# Designing a minibinder for a bacterial bAvd-like domain

The only tryptophan in this bacterial bAvd-like domain-containing protein lies near the end of its chain, in a helix, just after a glycine. Together with a second helix and a neighboring loop, that stretch forms the site for a 69-residue minibinder.

Target sequence: MKNFLSTPPPEGFEAPLIHVFCDFYKKIYFISQKIPKRDRFGIFAKIENICLEIINLIIAASLEIKINKFPILTSARIKIETLKRLIRITYELNVIERKKYLNLESDLQEISKMTNGWIKYLK

Starting binder: SLEETIERIVRLLRFIAERNGFSPEKTREMIEEFLAKASDLIENSDAPEDELEDELYAILYGVPSKFLQ

None of these binders has been made or assayed, so all structures and binding effects are predictions.

Initially, the binder's first helix lays Leu12, Phe15 and Ile16 against target Pro16, His19, Val20 and Met114. Its third helix, through Glu53, Glu55, Tyr57, Ala58 and Tyr61, covers the target from Lys113 to Tyr121, including the tryptophan, Trp118. Each design is built on and compared with the template, the best binder so far. Substitutions are always in the binder, and residues numbered above 100 are always the target's.

## Design 1

Arg8Phe + Tyr61Leu + Gln69Lys is predicted to be strongly deleterious, and no reliable complex emerges. Binder Tyr61 had rested on Gly117, Trp118 and Tyr121 while hydrogen bonding to the Met114 backbone, a bond leucine's side chain cannot make. Arg8 and Gln69 made little or no contact, so position 61 is the likeliest cause.

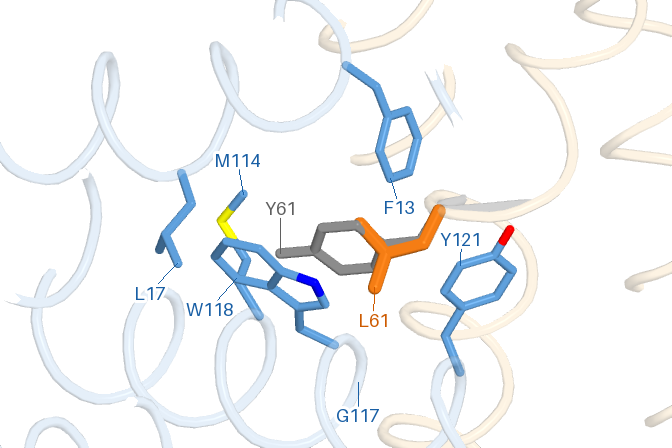
Tyr61Leu laid onto the template's pose near target Met114, Gly117, Trp118 and Tyr121, with the old side chain gray, the new one orange and target residues blue. In every panel, a dashed line is a polar contact in that particular model; the description keeps to bonds found in a majority of the models.

## Design 2

Asp50Glu + Glu55Asn is predicted to be neutral, and the template stays. In the third helix, position 50 loses a faint contact with Lys113, while Asn55 replaces the salt bridge to Lys120 with a hydrogen bond. A charge at 55 appears dispensable here.

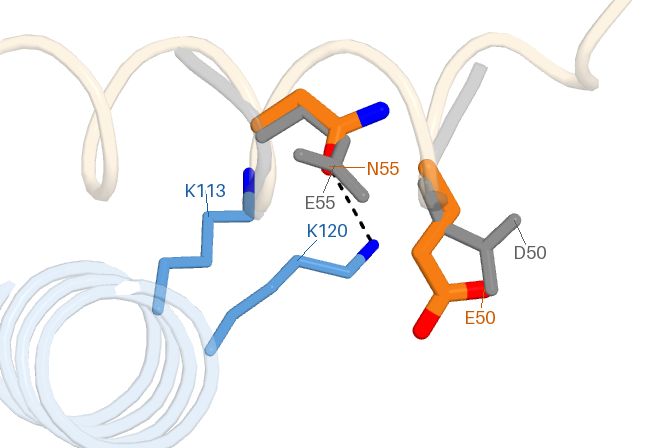
Glu55Asn and Asp50Glu with target Lys113 and Lys120.

## Design 3

With Leu60Tyr + Gly62Pro, the binder is predicted to bind far more weakly and has no dependable pose. Neither original residue did much at the interface. Proline lacks the backbone NH that a helix needs, so it may distort the third helix, though the tyrosine could also contribute.

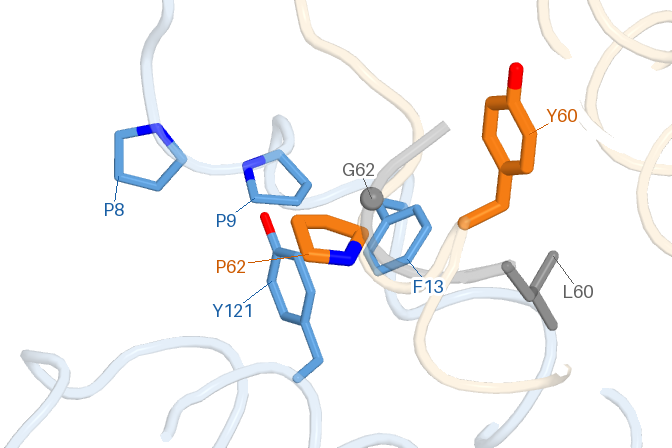
Gly62Pro and Leu60Tyr laid onto the template's pose near target Phe13 and Tyr121.

## Design 4

Tyr61Gln + Gln69Trp is predicted to leave binding about unchanged and is not adopted. Gln61 still meets Trp118 and Tyr121 but lacks the bond to Met114, and the terminal Trp69 only grazes target Pro10. The binder shifts, and its Arg8 forms a salt bridge with Glu110, perhaps in compensation. Tyrosine at 61 is therefore replaceable in at least one setting.

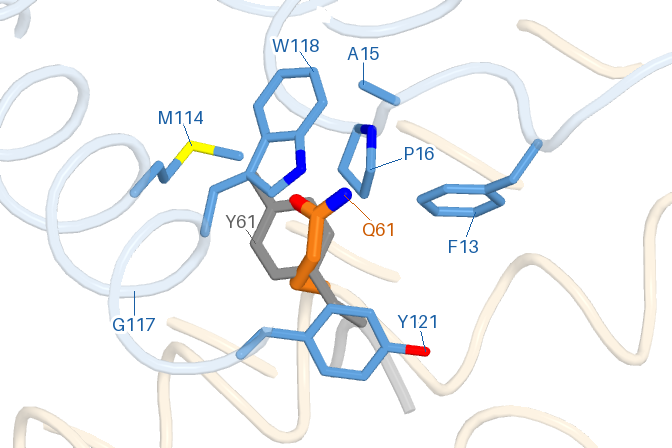
Tyr61Gln with target Met114, Gly117, Trp118 and Tyr121.

## Design 5

Tyr57Gln + Ala58Tyr is predicted to be highly deleterious, leaving no credible pose. Binder Tyr57 had covered Lys113 and Met114, and Ala58 had sat against Gly117, Lys120 and Tyr121. Glycine lets a partner helix approach closely, so a ring at 58 may not fit.

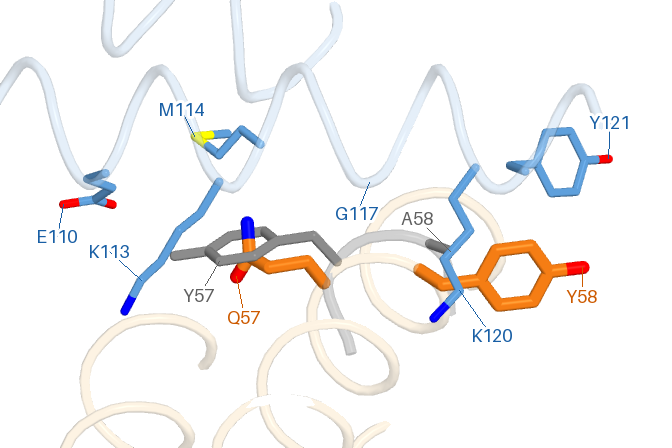
Tyr57Gln and Ala58Tyr with target Lys113, Met114, Gly117 and Tyr121.

## Design 6

Glu55Gln + Ala58Tyr + Gln69Phe is predicted to bind much more weakly, again without a reliable pose. Earlier designs tolerated a neutral amide at 55 and an aromatic at 69, which points to crowding between binder Tyr58 and the surface around Gly117.

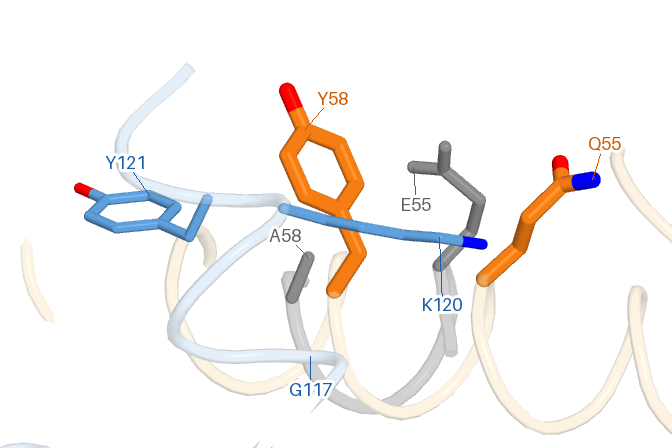
Ala58Tyr and Glu55Gln with target Gly117, Lys120 and Tyr121.

## Design 7

For Leu12Ser + Tyr57Phe + Leu60His, the prediction is much weaker binding and no trustworthy complex. Serine removes the first helix's hydrophobic contact with target Val20 and Met114, a plausible cost. The lost hydroxyl at 57 and the polar ring at 60 cannot be judged separately.

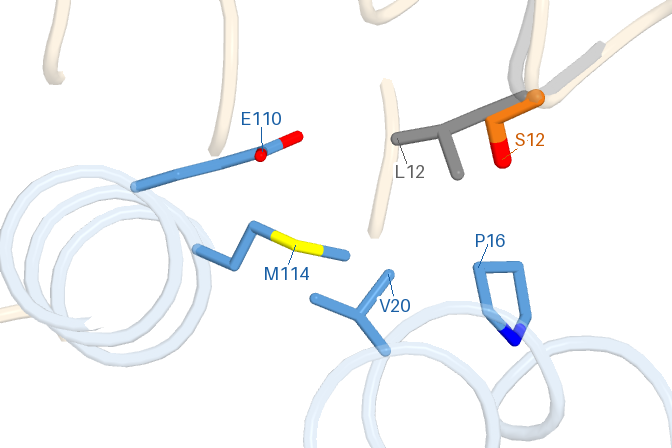
Leu12Ser laid onto the template's pose near target Pro16, Val20 and Met114.

## Design 8

Phe15Gly + Asp54Glu is predicted to bind far more tightly and becomes the template. Binder Asp54 barely reached the target. One methylene longer, Glu54 lies against Lys113, hydrogen bonds to Asn116 and forms a salt bridge with Lys120. In the first helix, Gly15 gives up contact with target His19, and binder Arg19 takes it over. The glutamate's reach is an attractive explanation, but either substitution could contribute.

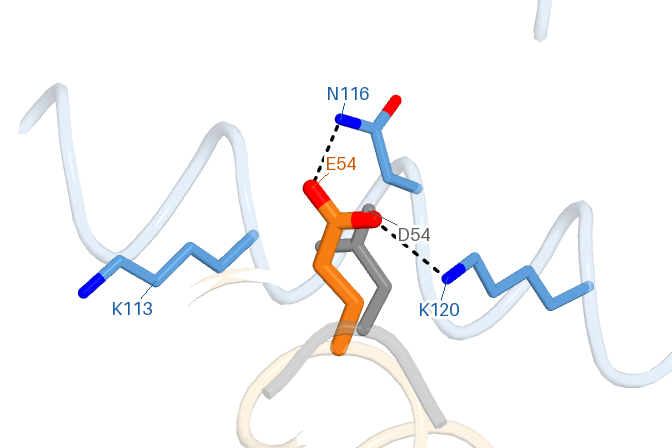
Asp54Glu with target Lys113, Asn116 and Lys120.

## Design 9

Arg19Gln + Glu54Asn + Leu68Lys is predicted to be strongly deleterious. Short, uncharged Asn54 loses the bonds to Asn116 and Lys120, and Gln19 loses arginine's hydrogen bond to target His19. Lys68 still touches target Phe13, so the two polar losses probably matter most.

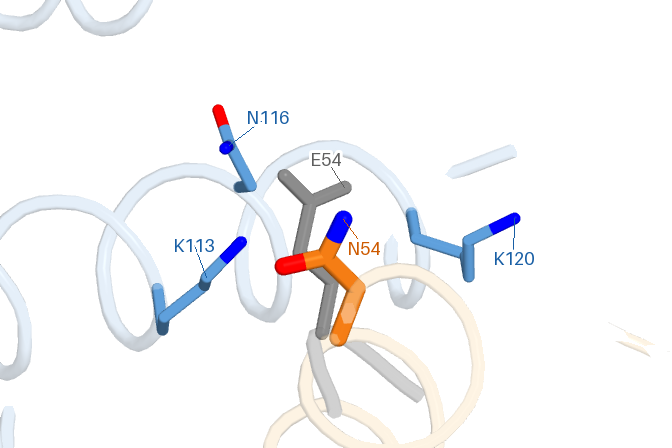
Glu54Asn with target Lys113, Asn116 and Lys120.

## Design 10

Pro64Ile is predicted to be beneficial and is carried forward. Proline only brushed target Phe13, whereas isoleucine packs against both Phe13 and Pro16, although binder Leu68 loses its own contact with Phe13. This lone substitution suggests that the patch rewards hydrophobic bulk, and removing proline may also steady the third helix.

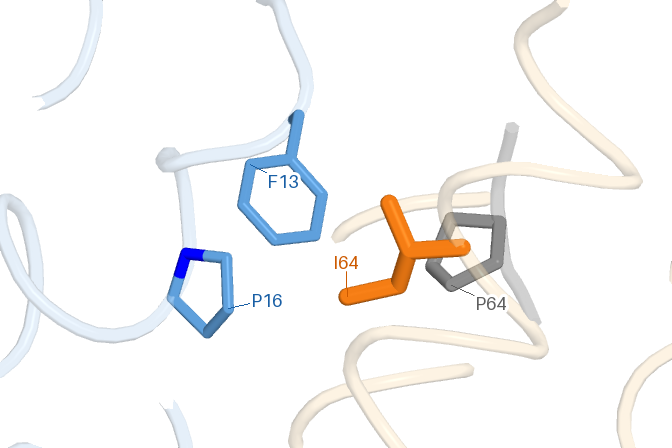
Pro64Ile with target Phe13 and Pro16.

## Design 11

The Leu60Ile design is predicted to bind more weakly. Both isomers touch target Pro16, so the local contacts do not explain the difference. Branching next to the backbone may nudge the helix: elsewhere, binder Arg8 loses its salt bridge with Glu110, while Glu51 gains one with Lys120.

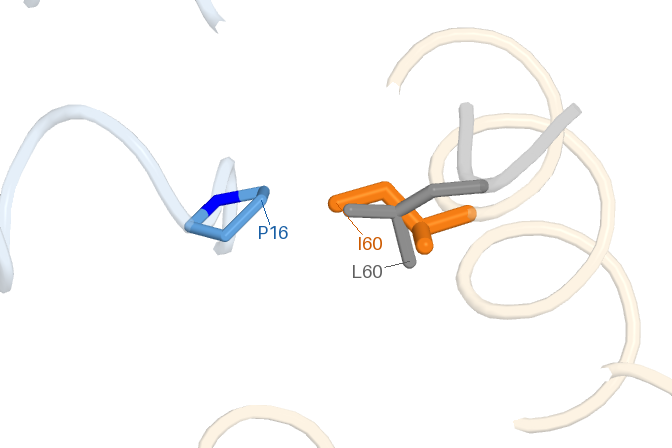
Leu60Ile with target Pro16.

## Design 12

Ala58His + Tyr61Leu is predicted to be severely deleterious, with no convincing pose. Histidine puts another ring where alanine fitted against Gly117, and leucine removes the tyrosine that reached target Phe13, Trp118 and the Met114 backbone. Either could be responsible.

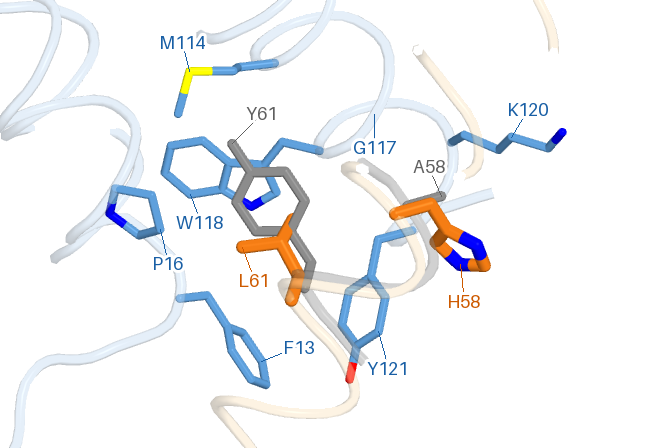
Tyr61Leu and Ala58His with target Phe13, Met114, Gly117, Trp118 and Tyr121.

## Design 13

Much weaker binding is predicted for Glu55Leu + Tyr57Asp + Gly62Thr. Binder Tyr57 had hydrogen bonded to Glu110 and covered Lys113 and Met114. Asp57 keeps only the Met114 contact and may be repelled by Glu110. Leu55 also forfeits the salt bridge to Lys120, and Thr62's new contact with Tyr121 does not make up the difference.

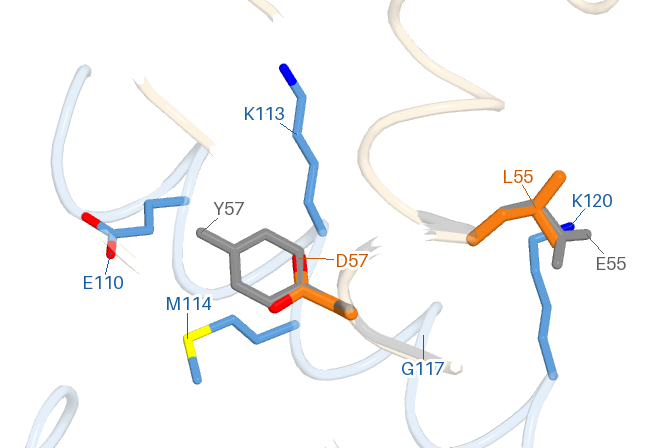
Tyr57Asp and Glu55Leu with target Glu110, Lys113, Met114 and Lys120.

## Design 14

Arg19His + Ala58Ile is predicted to be deleterious. Histidine loses arginine's salt bridge to target Glu11 and hydrogen bond to target His19. Ile58 is accommodated and touches Lys120, but binder Glu54 stops packing against that lysine and Glu55 loses its salt bridge to it. The added bulk may displace useful neighbors.

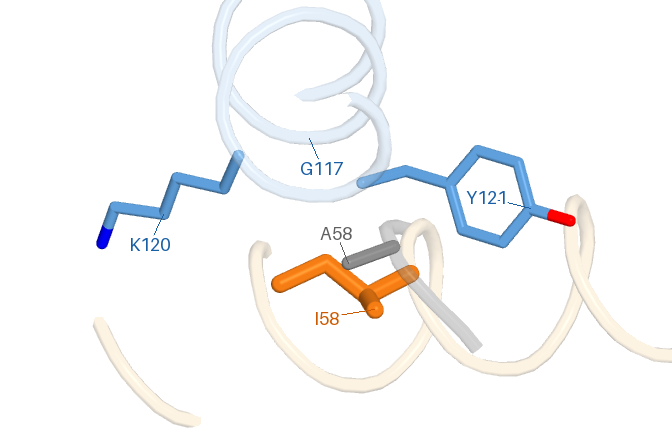
Ala58Ile with target Gly117, Lys120 and Tyr121.

## Design 15

Ile16Met is predicted to be neutral, so isoleucine stays. This first-helix side chain exchanges contact with target Pro16 for contact with target Glu14, apparently an even trade.

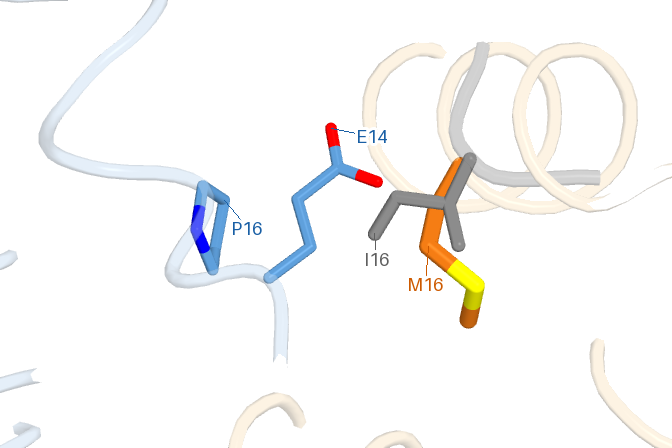
Ile16Met with target Glu14 and Pro16.

## Design 16

Arg8Asn + Leu60Met + Ser65Asp is predicted to bind more tightly and replaces the template. Binder Ser65 only skimmed Tyr121, whereas Asp65 packs against it and forms a hydrogen bond, a natural pairing of carboxylate and phenol. Flexible Met60 keeps the contact with target Pro16, and Asn8 gives up the salt bridge to Glu110. Asp65 is the most visible gain, though its effect is not isolated.

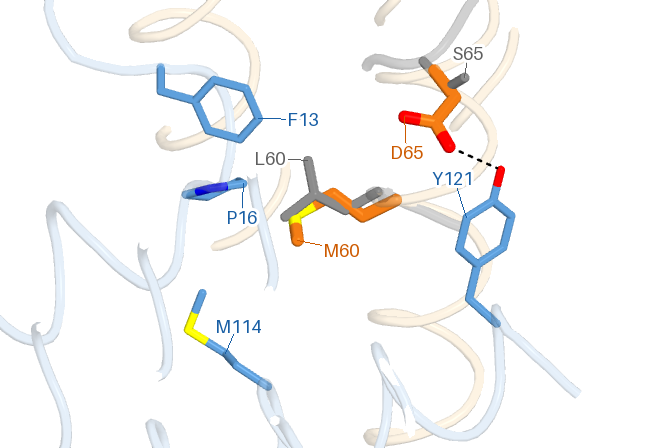
Ser65Asp and Leu60Met with target Phe13, Pro16 and Tyr121.

## Design 17

Glu54Asp + Tyr61Arg + Ile64Gln is predicted to be strongly deleterious, and no reliable pose remains. The third helix shortens its reach toward Asn116 and Lys120, puts a charge where tyrosine met Trp118, and offers target Pro16 a polar neighbor. The starting binder held a pose with Asp54, so that reversal alone is an unlikely explanation.

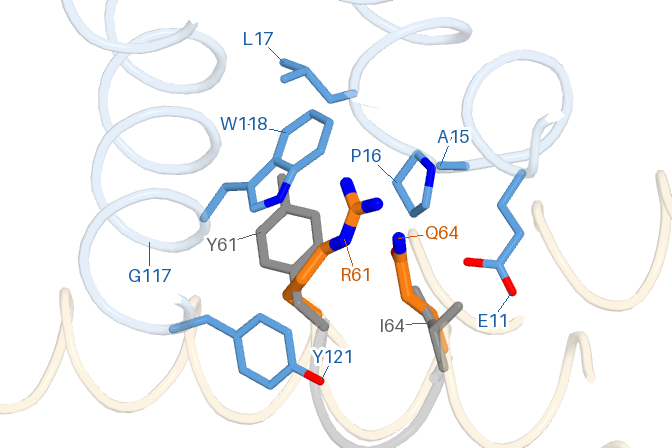
Tyr61Arg and Ile64Gln with target Pro16, Gly117, Trp118 and Tyr121.

## Design 18

Ile16Val + Glu18Ala + Asn20Lys, all in the first helix, is predicted to be beneficial and becomes the template. Val16 touches target Pro16 as well as Glu14, while position 18 stays clear of the target. Lys20 loses asparagine's hydrogen bond but still lies against target Glu14, where its positive charge may help. Binder Tyr61, Ile64 and Asp65 all gain contact with target Phe13, suggesting a better overall fit.

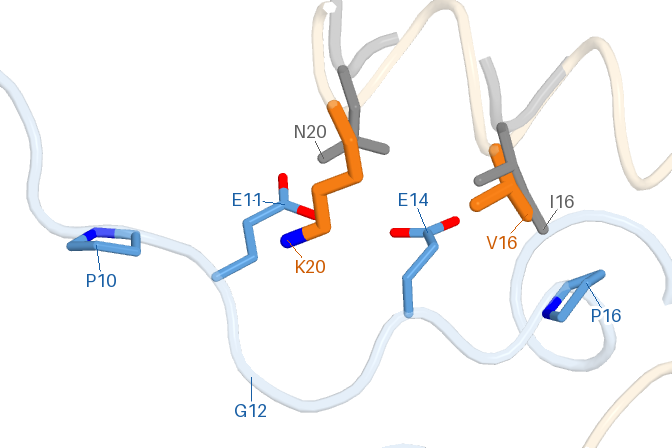
Asn20Lys and Ile16Val with target Glu14 and Pro16.

## Design 19

With Leu12Ile + Met60Val + Gly62Trp, the binder is predicted to bind more weakly. Ile12 adds contact with target Val20 and Trp62 meets Tyr121, but the shorter Val60 scarcely reaches target Pro16. Binder Val16, Tyr57 and Ile64 each lose a contact too. As in design 11, branching next to the backbone at 60 may be unfavorable.

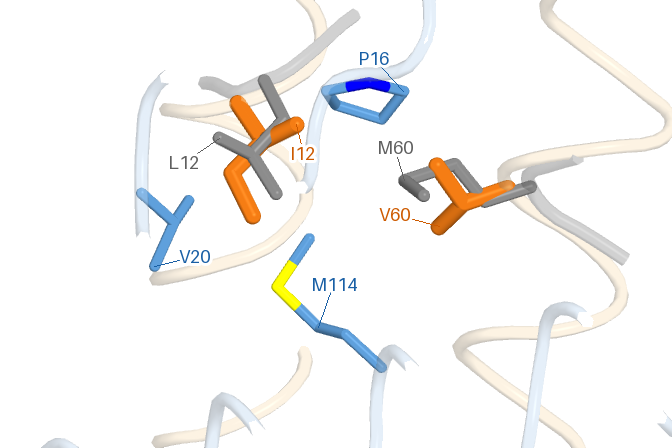
Leu12Ile and Met60Val with target Pro16, Val20 and Met114.

## What the target wants

Design 18 is the best overall and is predicted to bind far more tightly than the starting binder. It carries Arg8Asn + Phe15Gly + Ile16Val + Glu18Ala + Asn20Lys + Asp54Glu + Leu60Met + Pro64Ile + Ser65Asp.

Final binder: SLEETIENIVRLLRGVAARKGFSPEKTREMIEEFLAKASDLIENSDAPEDELEEELYAIMYGVIDKFLQ

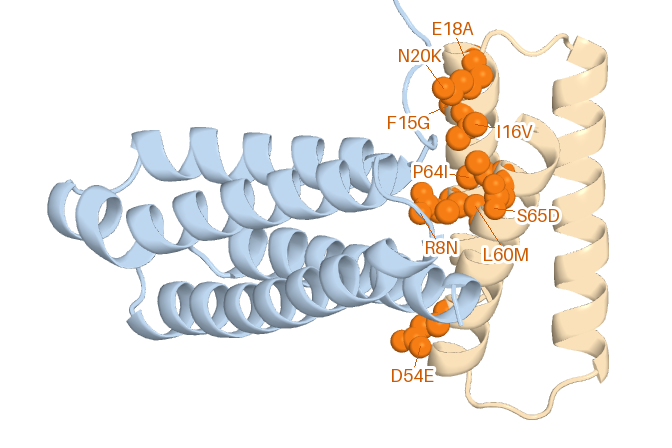
The final complex, with the target pale blue, the binder pale orange and side chains that differ from the start as orange spheres.

At the center, the predictions favor a small alanine at binder position 58, facing Gly117, between two tyrosines. Tyr57 covers Lys113 and Met114 and bonds to Glu110, while Tyr61 lies on Trp118 and bonds to the Met114 backbone. Glutamine at 61 was tolerated only in a design whose pose shifted.

Around target Phe13 and Pro16, they favor hydrophobic side chains: Leu12, Val16, methionine or leucine at 60, and Ile64. At the polar rim, they favor a glutamate at 54 to reach Asn116 and Lys120, Asp65 for Tyr121, and Arg19 for target Glu14 and His19, with Glu53 and Glu55 supplying further salt bridges to the two lysines.

The predictions argue against bulk at 58, isoleucine or valine at 60, short side chains at 54, aspartate at 57, and proline at 62 or 64. Only Pro64Ile, Leu60Ile and Ile16Met were tried alone, so the other preferences are inferred from combinations.